Interviewer: The target is a flavin reductase-like domain-containing protein from Actinomycetota, possibly just one domain of it: MNVDPSTFRAVLSHVPTAVAVVTAIDGTEPCGMTIGSLGSLSREPPLVLFCVAREARSHPALRTADRYCVSVLAHDQSAVARRFADRDPDRFRYGMFRLHGLPAVVGAAAWLLCARHELVSGGDHTLVIARVEQATHGSSPPLVYHRRSFRTLIPA

The starting design is a 67-residue minibinder: ESEEDIRTYKELYLKYAREAREKAEELRRMLEAGVRDPEALRRVAEEVEAAKNLAKFFLKMYLEALQ

Modelled complex:
Amino acid sequence: MNVDPSTFRAVLSHVPTAVAVVTAIDGTEPCGMTIGSLGSLSREPPLVLFCVAREARSHPALRTADRYCVSVLAHDQSAVARRFADRDPDRFRYGMFRLHGLPAVVGAAAWLLCARHELVSGGDHTLVIARVEQATHGSSPPLVYHRRSFRTLIPA
Amino acid sequence: ESEEDIRTYKELYLKYAREAREKAEELRRMLEAGVRDPEALRRVAEEVEAAKNLAKFFLKMYLEALQ
Repeated sequence: MNVDPSTFRAVLSHVPTAVAVVTAIDGTEPCGMTIGSLGSLSREPPLVLFCVAREARSHPALRTADRYCVSVLAHDQSAVARRFADRDPDRFRYGMFRLHGLPAVVGAAAWLLCARHELVSGGDHTLVIARVEQATHGSSPPLVYHRRSFRTLIPA
Repeated sequence: ESEEDIRTYKELYLKYAREAREKAEELRRMLEAGVRDPEALRRVAEEVEAAKNLAKFFLKMYLEALQ
């Protein structure tokens, strides 16, 4: 017996998430998508996770990639989030650079350079577990998604 | 890495190095003005440290790309 789908979506929309863009290279072509599922998994080894819908256009490329860049978006980067979520054909033309050969979002709150650790089946998503090889952050507040809106954090 | 990447790393280093200097100057001015609020001082000090770390990170990327 499962919860009603509309109830599931409504309740989970009350769980705030960070917003990130995960990117990789598919052959010679950049690929990437917006995710709201970035999570810390382990300190030793340093692992993160994120989820990729099996129906996403980027799923085949991200499933086969062995390296990723995760750009944790800053509070003023909701347009970047929309660009990658909507698969804007120009999504890589502006506001991007290459970090160890991977596309990365200029001005992100943080960057994580990752290697694939494990892929796990999770219903209609693939759970990607990735080992963090390098990371850095600035002081910008992160972009948050909560109750179907982009928001920013204020100090408690 | 490409010549474009080398240029980008240099530009980001210069940006964050400038930001670090500006934030350090802001902290200095707060102290000279007698600001004693620990939360305000800590916030700016954290901004100084973050900018310095970003500058160091992109300088490393730049130097690696020159090799």

Where does it sit?

Designer: Its first helix lies along the target's Phe97 to His100, while its second also reaches Trp111 and Thr136 to Ser139. All structures and binding effects here are computed predictions, not measurements.

Interviewer: The first round is L54F. The binder's Leu54, in helix 2, touches the target's Trp111, Thr136, His137 and Gly138. Is the variant better, worse or the same?

Designer: Predicted to be better, so it becomes the template for further substitutions. Phe54 keeps those partners, probably filling the space more fully. The binder's Tyr9 gains contact with Leu99 and a hydrogen bond to His100, and its Asn53 backbone bonds to Thr136.

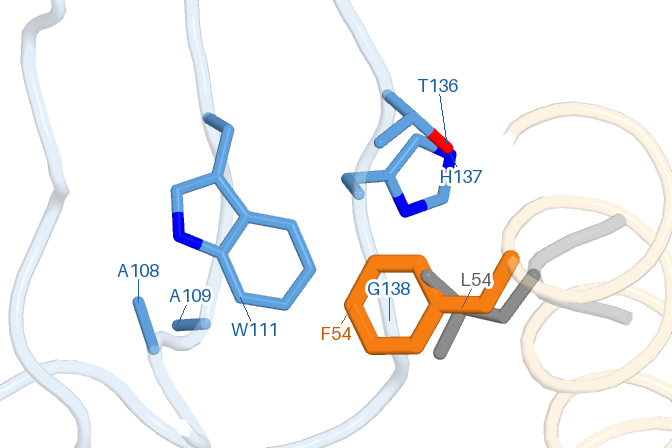
L54F beside Trp111 and Thr136 to Gly138, with the old side chain gray, the new orange and target residues blue. Each close-up shows one of several predicted models, with close polar atoms joined by dashes; the description keeps to bonds found in a majority of the models.

Interviewer: Leu12, in helix 1, rests on the target's Phe97. Is L12F expected to enhance or reduce affinity?

Designer: Expected to enhance it, and the template takes it. Phe12 touches both Phe97 and Val106, suggesting that the ring covers more hydrophobic surface.

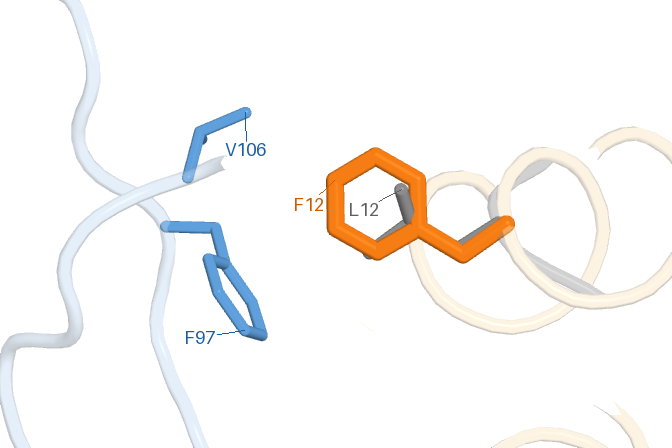
L12F with the target's Phe97 and Val106.

Interviewer: Tyr9, in helix 1, touches the target's Leu99 and hydrogen-bonds to the backbone of Arg98 and His100. Suppose Y9E were present. Would the binder be poorer?

Designer: Yes, far poorer in the prediction. Glu9 only grazes those residues, probably lacking tyrosine's reach and flat packing surface.

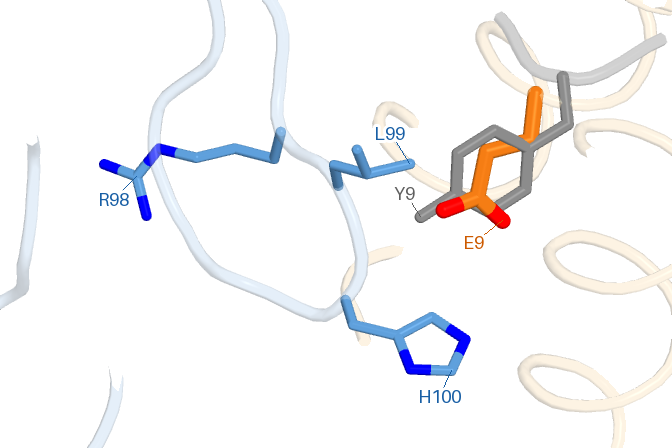
Y9E with the target's Arg98, Leu99 and His100.

Interviewer: Phe58, in helix 2, lies against the target's Phe97 and Trp111. Does F58V make the binder stick better?

Designer: No, predicted binding is much worse. Val58 makes no lasting contact, apparently being too short. The binder's Phe54 picks up Phe97 but loses His137 and Gly138.

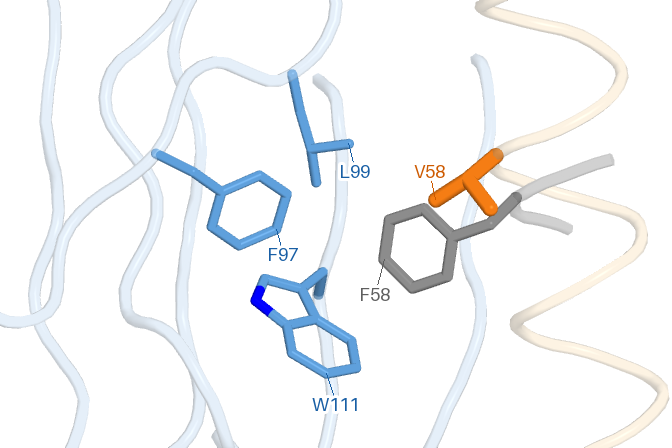
F58V with the target's Phe97, Leu99 and Trp111.

Interviewer: Ala50, in helix 2, meets the target's loop at Gly138 and Ser139. Does A50G improve complementarity?

Designer: Yes, modelled binding improves, and Gly50 joins the template. It hardly touches the loop, but the binder's Asn53 now rests against His137 and bonds to its backbone. Removing the methyl group may let the helix settle closer.

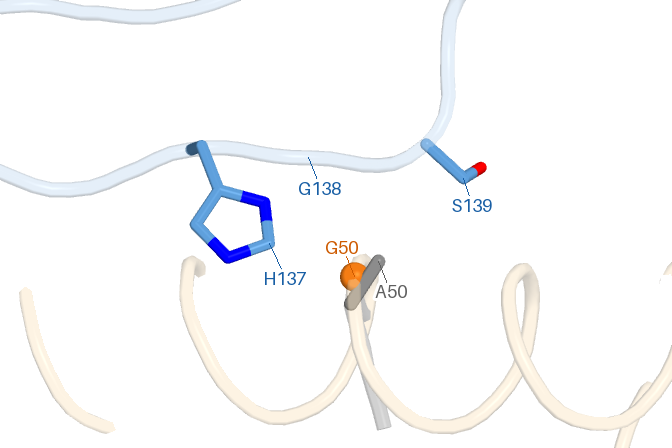
A50G with the target's His137, Gly138 and Ser139.

Interviewer: The template's Phe54 contacts Trp111 and Thr136 to Gly138. Is the reversal, F54L, better, worse or the same?

Designer: Worse, by prediction. Leu54 misses Thr136, and Asn53 loses its newly gained contacts with His137. The ring may help seat its neighbor.

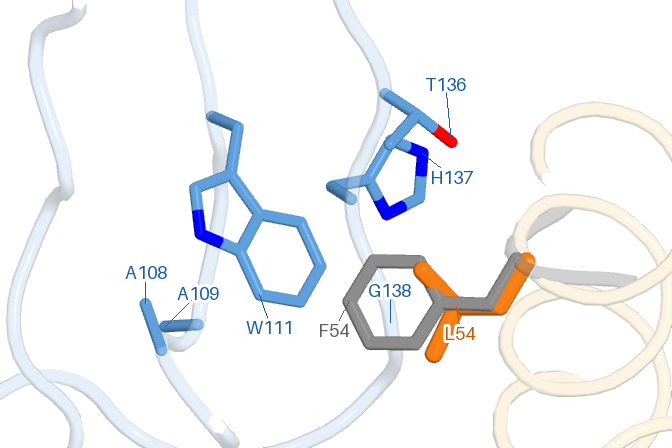
F54L with the target's Trp111 and Thr136 to Gly138.

Interviewer: Asp5, in helix 1, only brushes the target's Arg98. Should D5Y enhance or reduce affinity?

Designer: It is expected to reduce it. Tyr5 leans on Arg98, while the binder's Glu1 loses its hydrogen bond to the His100 backbone. These contacts don't clearly explain the decline.

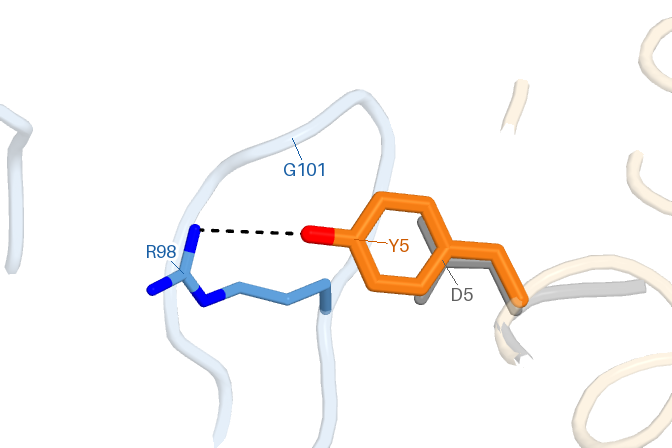
D5Y with the target's Arg98 and Gly101.

Interviewer: Asn53, in helix 2, bonds through its backbone to the target's Thr136, and rests on His137, bonding to its backbone and side chain. With N53S, would the binder be poorer?

Designer: Yes, it is predicted to be poorer. Ser53 adds a bond to Thr136, but at His137 keeps only the backbone bond. Serine seems too short to engage the histidine fully.

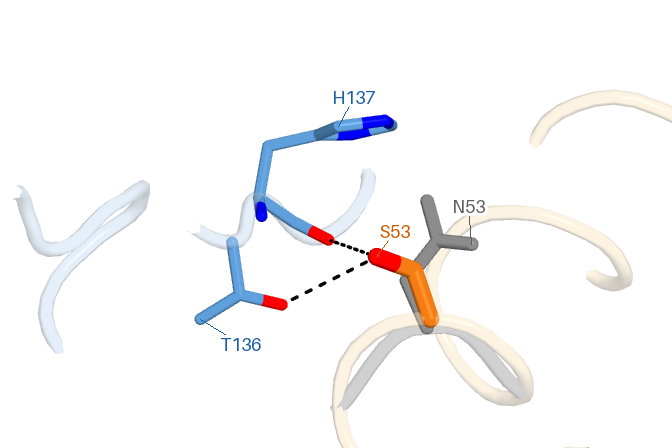
N53S with the target's Thr136 and His137.

Interviewer: The template's Phe12 covers the target's Phe97 and Val106. Does F12Q make it stick better?

Designer: No, computed binding is far worse. Gln12 holds no stable contact, and the binder's Tyr9 loses Leu99. A polar amide presumably suits this greasy patch poorly.

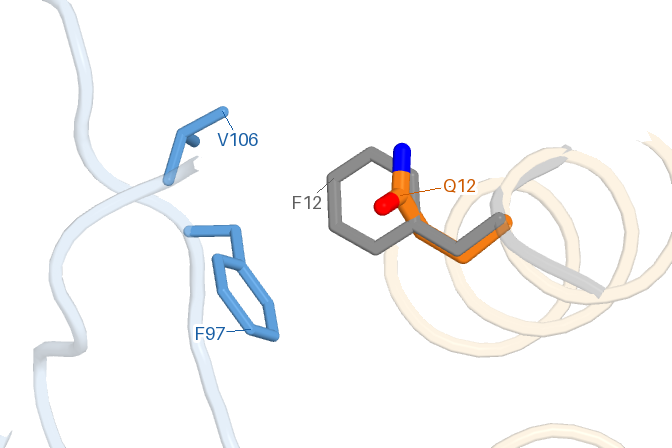
F12Q with the target's Phe97 and Val106.

Interviewer: Back to the binder's Asn53, bonded to Thr136 and His137. Does N53V improve complementarity?

Designer: No, predicted binding worsens sharply. Val53 scarcely reaches either residue, and contacts with the target's Leu99 and His100 are lost elsewhere. Unlike serine, valine has no side-chain hydrogen-bonding group, which may explain the larger cost.

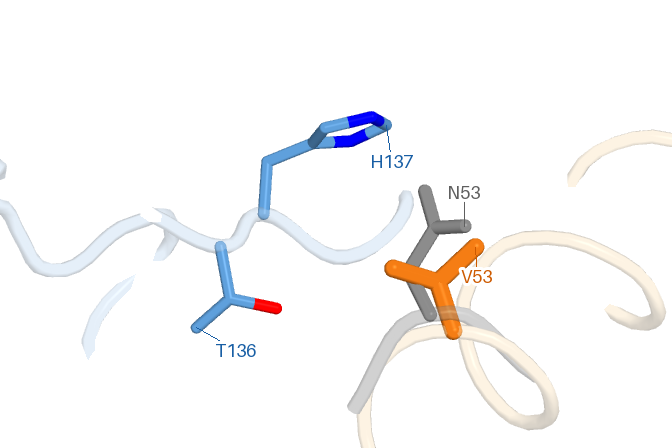
N53V with the target's Thr136 and His137.

Interviewer: And D5E, where the binder's Asp5 skims Arg98: better, worse or the same?

Designer: About the same in the prediction, so Asp5 stays. Glu5 contacts the target's Arg98 and bonds to the Gly101 backbone, while the binder's Glu1 and Glu64 lose bonds to His100. Gains and losses may cancel.

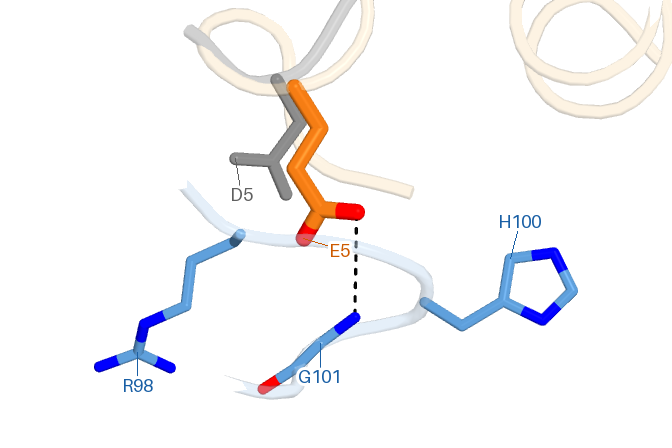
D5E with the target's Arg98, His100 and Gly101.

Interviewer: Phe57, in helix 2, spans the target's Leu99 and Thr136. Is F57T affinity-enhancing or affinity-reducing?

Designer: Expected to be strongly reducing. Thr57 touches Trp111 instead, and helix 1 loses contacts with Phe97 and Leu99. Without the ring bridging the strands, the binder appears to shift.

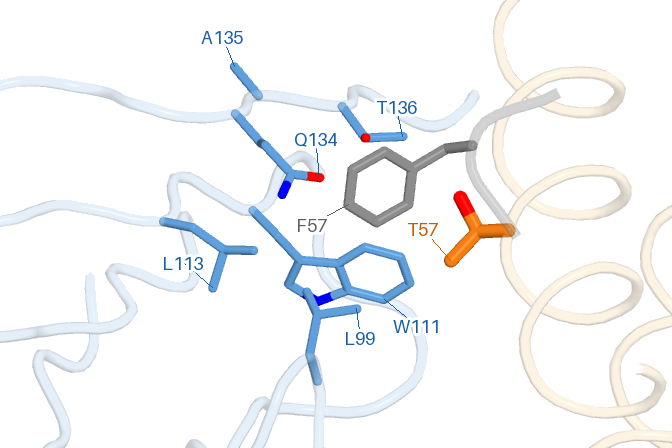
F57T with the target's Leu99, Trp111 and Thr136.

Interviewer: Glu1, at the binder's tip, touches the target's His100 and bonds to its backbone. Suppose E1T were present. Would binding be poorer?

Designer: No, it is predicted to be about as good, and the template stays unchanged. Thr1 has no steady partner, and the binder's Tyr9 trades its His100 bond for contact with Phe97 and Arg98. Glu1's contacts look dispensable.

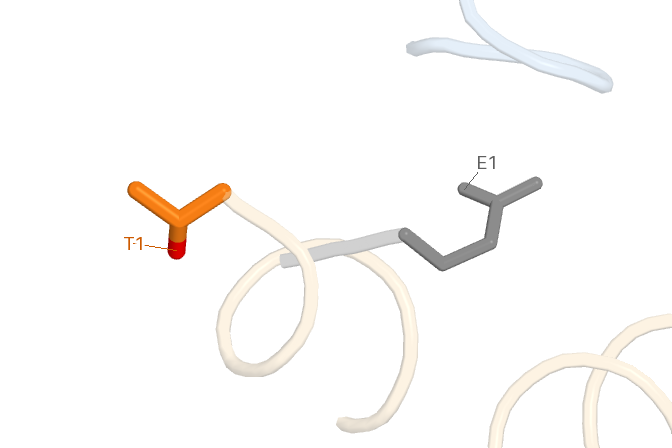
E1T, with the old binder laid onto the new pose and no target residue close enough to draw.

Interviewer: Returning to the binder's Phe54, against Trp111 and Thr136 to Gly138, does F54M make it stick better?

Designer: No, modelled binding is worse. Met54 misses Thr136, and Asn53 loses its bond to the His137 backbone. Like leucine, methionine is hydrophobic, so the ring's shape probably matters.

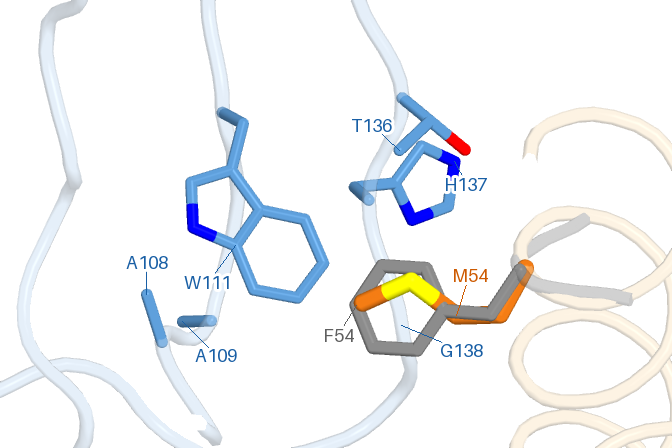
F54M with the target's Trp111 and Thr136 to Gly138.

Interviewer: The template's Phe58 meets Phe97 and Trp111. Does F58I improve complementarity?

Designer: No, predicted binding worsens greatly. Ile58 merely grazes Phe97 and Leu99, and the binder's Tyr9 loses Leu99 and its His100 bond. As with valine, a smaller branched side chain seems unable to replace the ring.

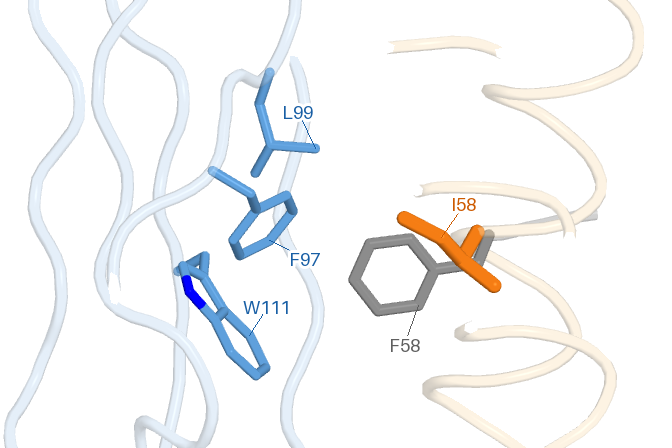
F58I with the target's Phe97, Leu99 and Trp111.

Interviewer: Glu64, late in helix 2, hydrogen-bonds to the target's His100. Is E64S better, worse or the same?

Designer: Predicted to be about the same, so Glu64 remains. Ser64 makes no lasting contact, suggesting that this peripheral bond adds little.

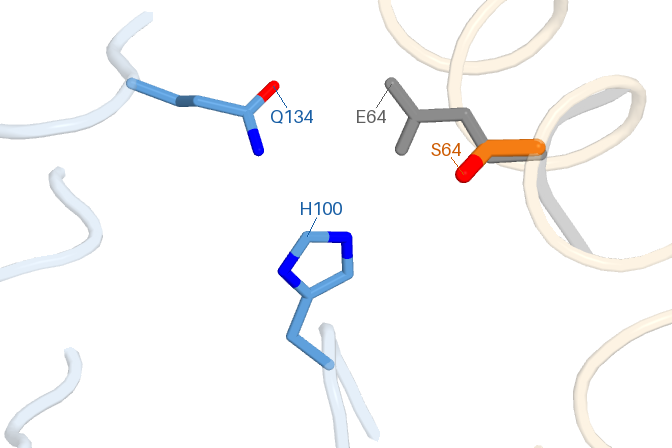
E64S with the target's His100 and Gln134.

Interviewer: Which design comes out best?

Designer: The one carrying L12F, A50G and L54F, predicted to bind far better than the start, with a confidently modelled interface: ESEEDIRTYKEFYLKYAREAREKAEELRRMLEAGVRDPEALRRVAEEVEGAKNFAKFFLKMYLEALQ

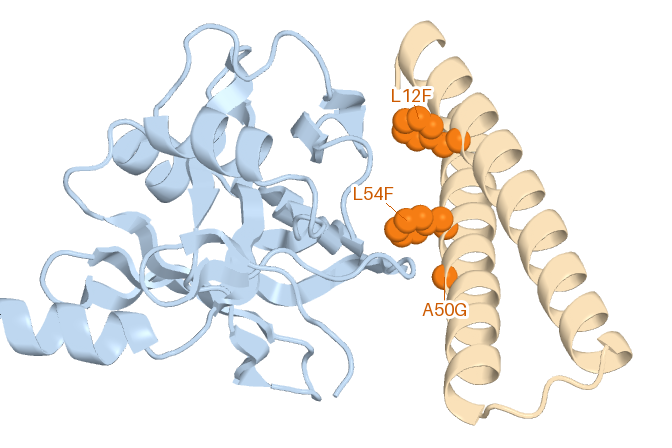
The final complex, with the target pale blue, the binder pale orange and the substitutions L12F, A50G and L54F as orange spheres.

Interviewer: What does this target want from a binder?

Designer: The predictions favor an aromatic core on the binder: Phe12 over Phe97 and Val106, Phe58 against Phe97 and Trp111, Phe57 across Leu99 and Thr136, and Phe54 between Trp111 and Thr136 to Gly138. They also favor Tyr9 bonding to the target's backbone, Asn53 engaging Thr136 and His137, and glycine over alanine at binder position 50.

They disfavor smaller or aliphatic replacements for the rings, glutamate at 9, glutamine at 12, serine or especially valine at 53, and tyrosine at 5. Binder positions 1 and 64 look more forgiving, each giving up a hydrogen bond with little predicted effect.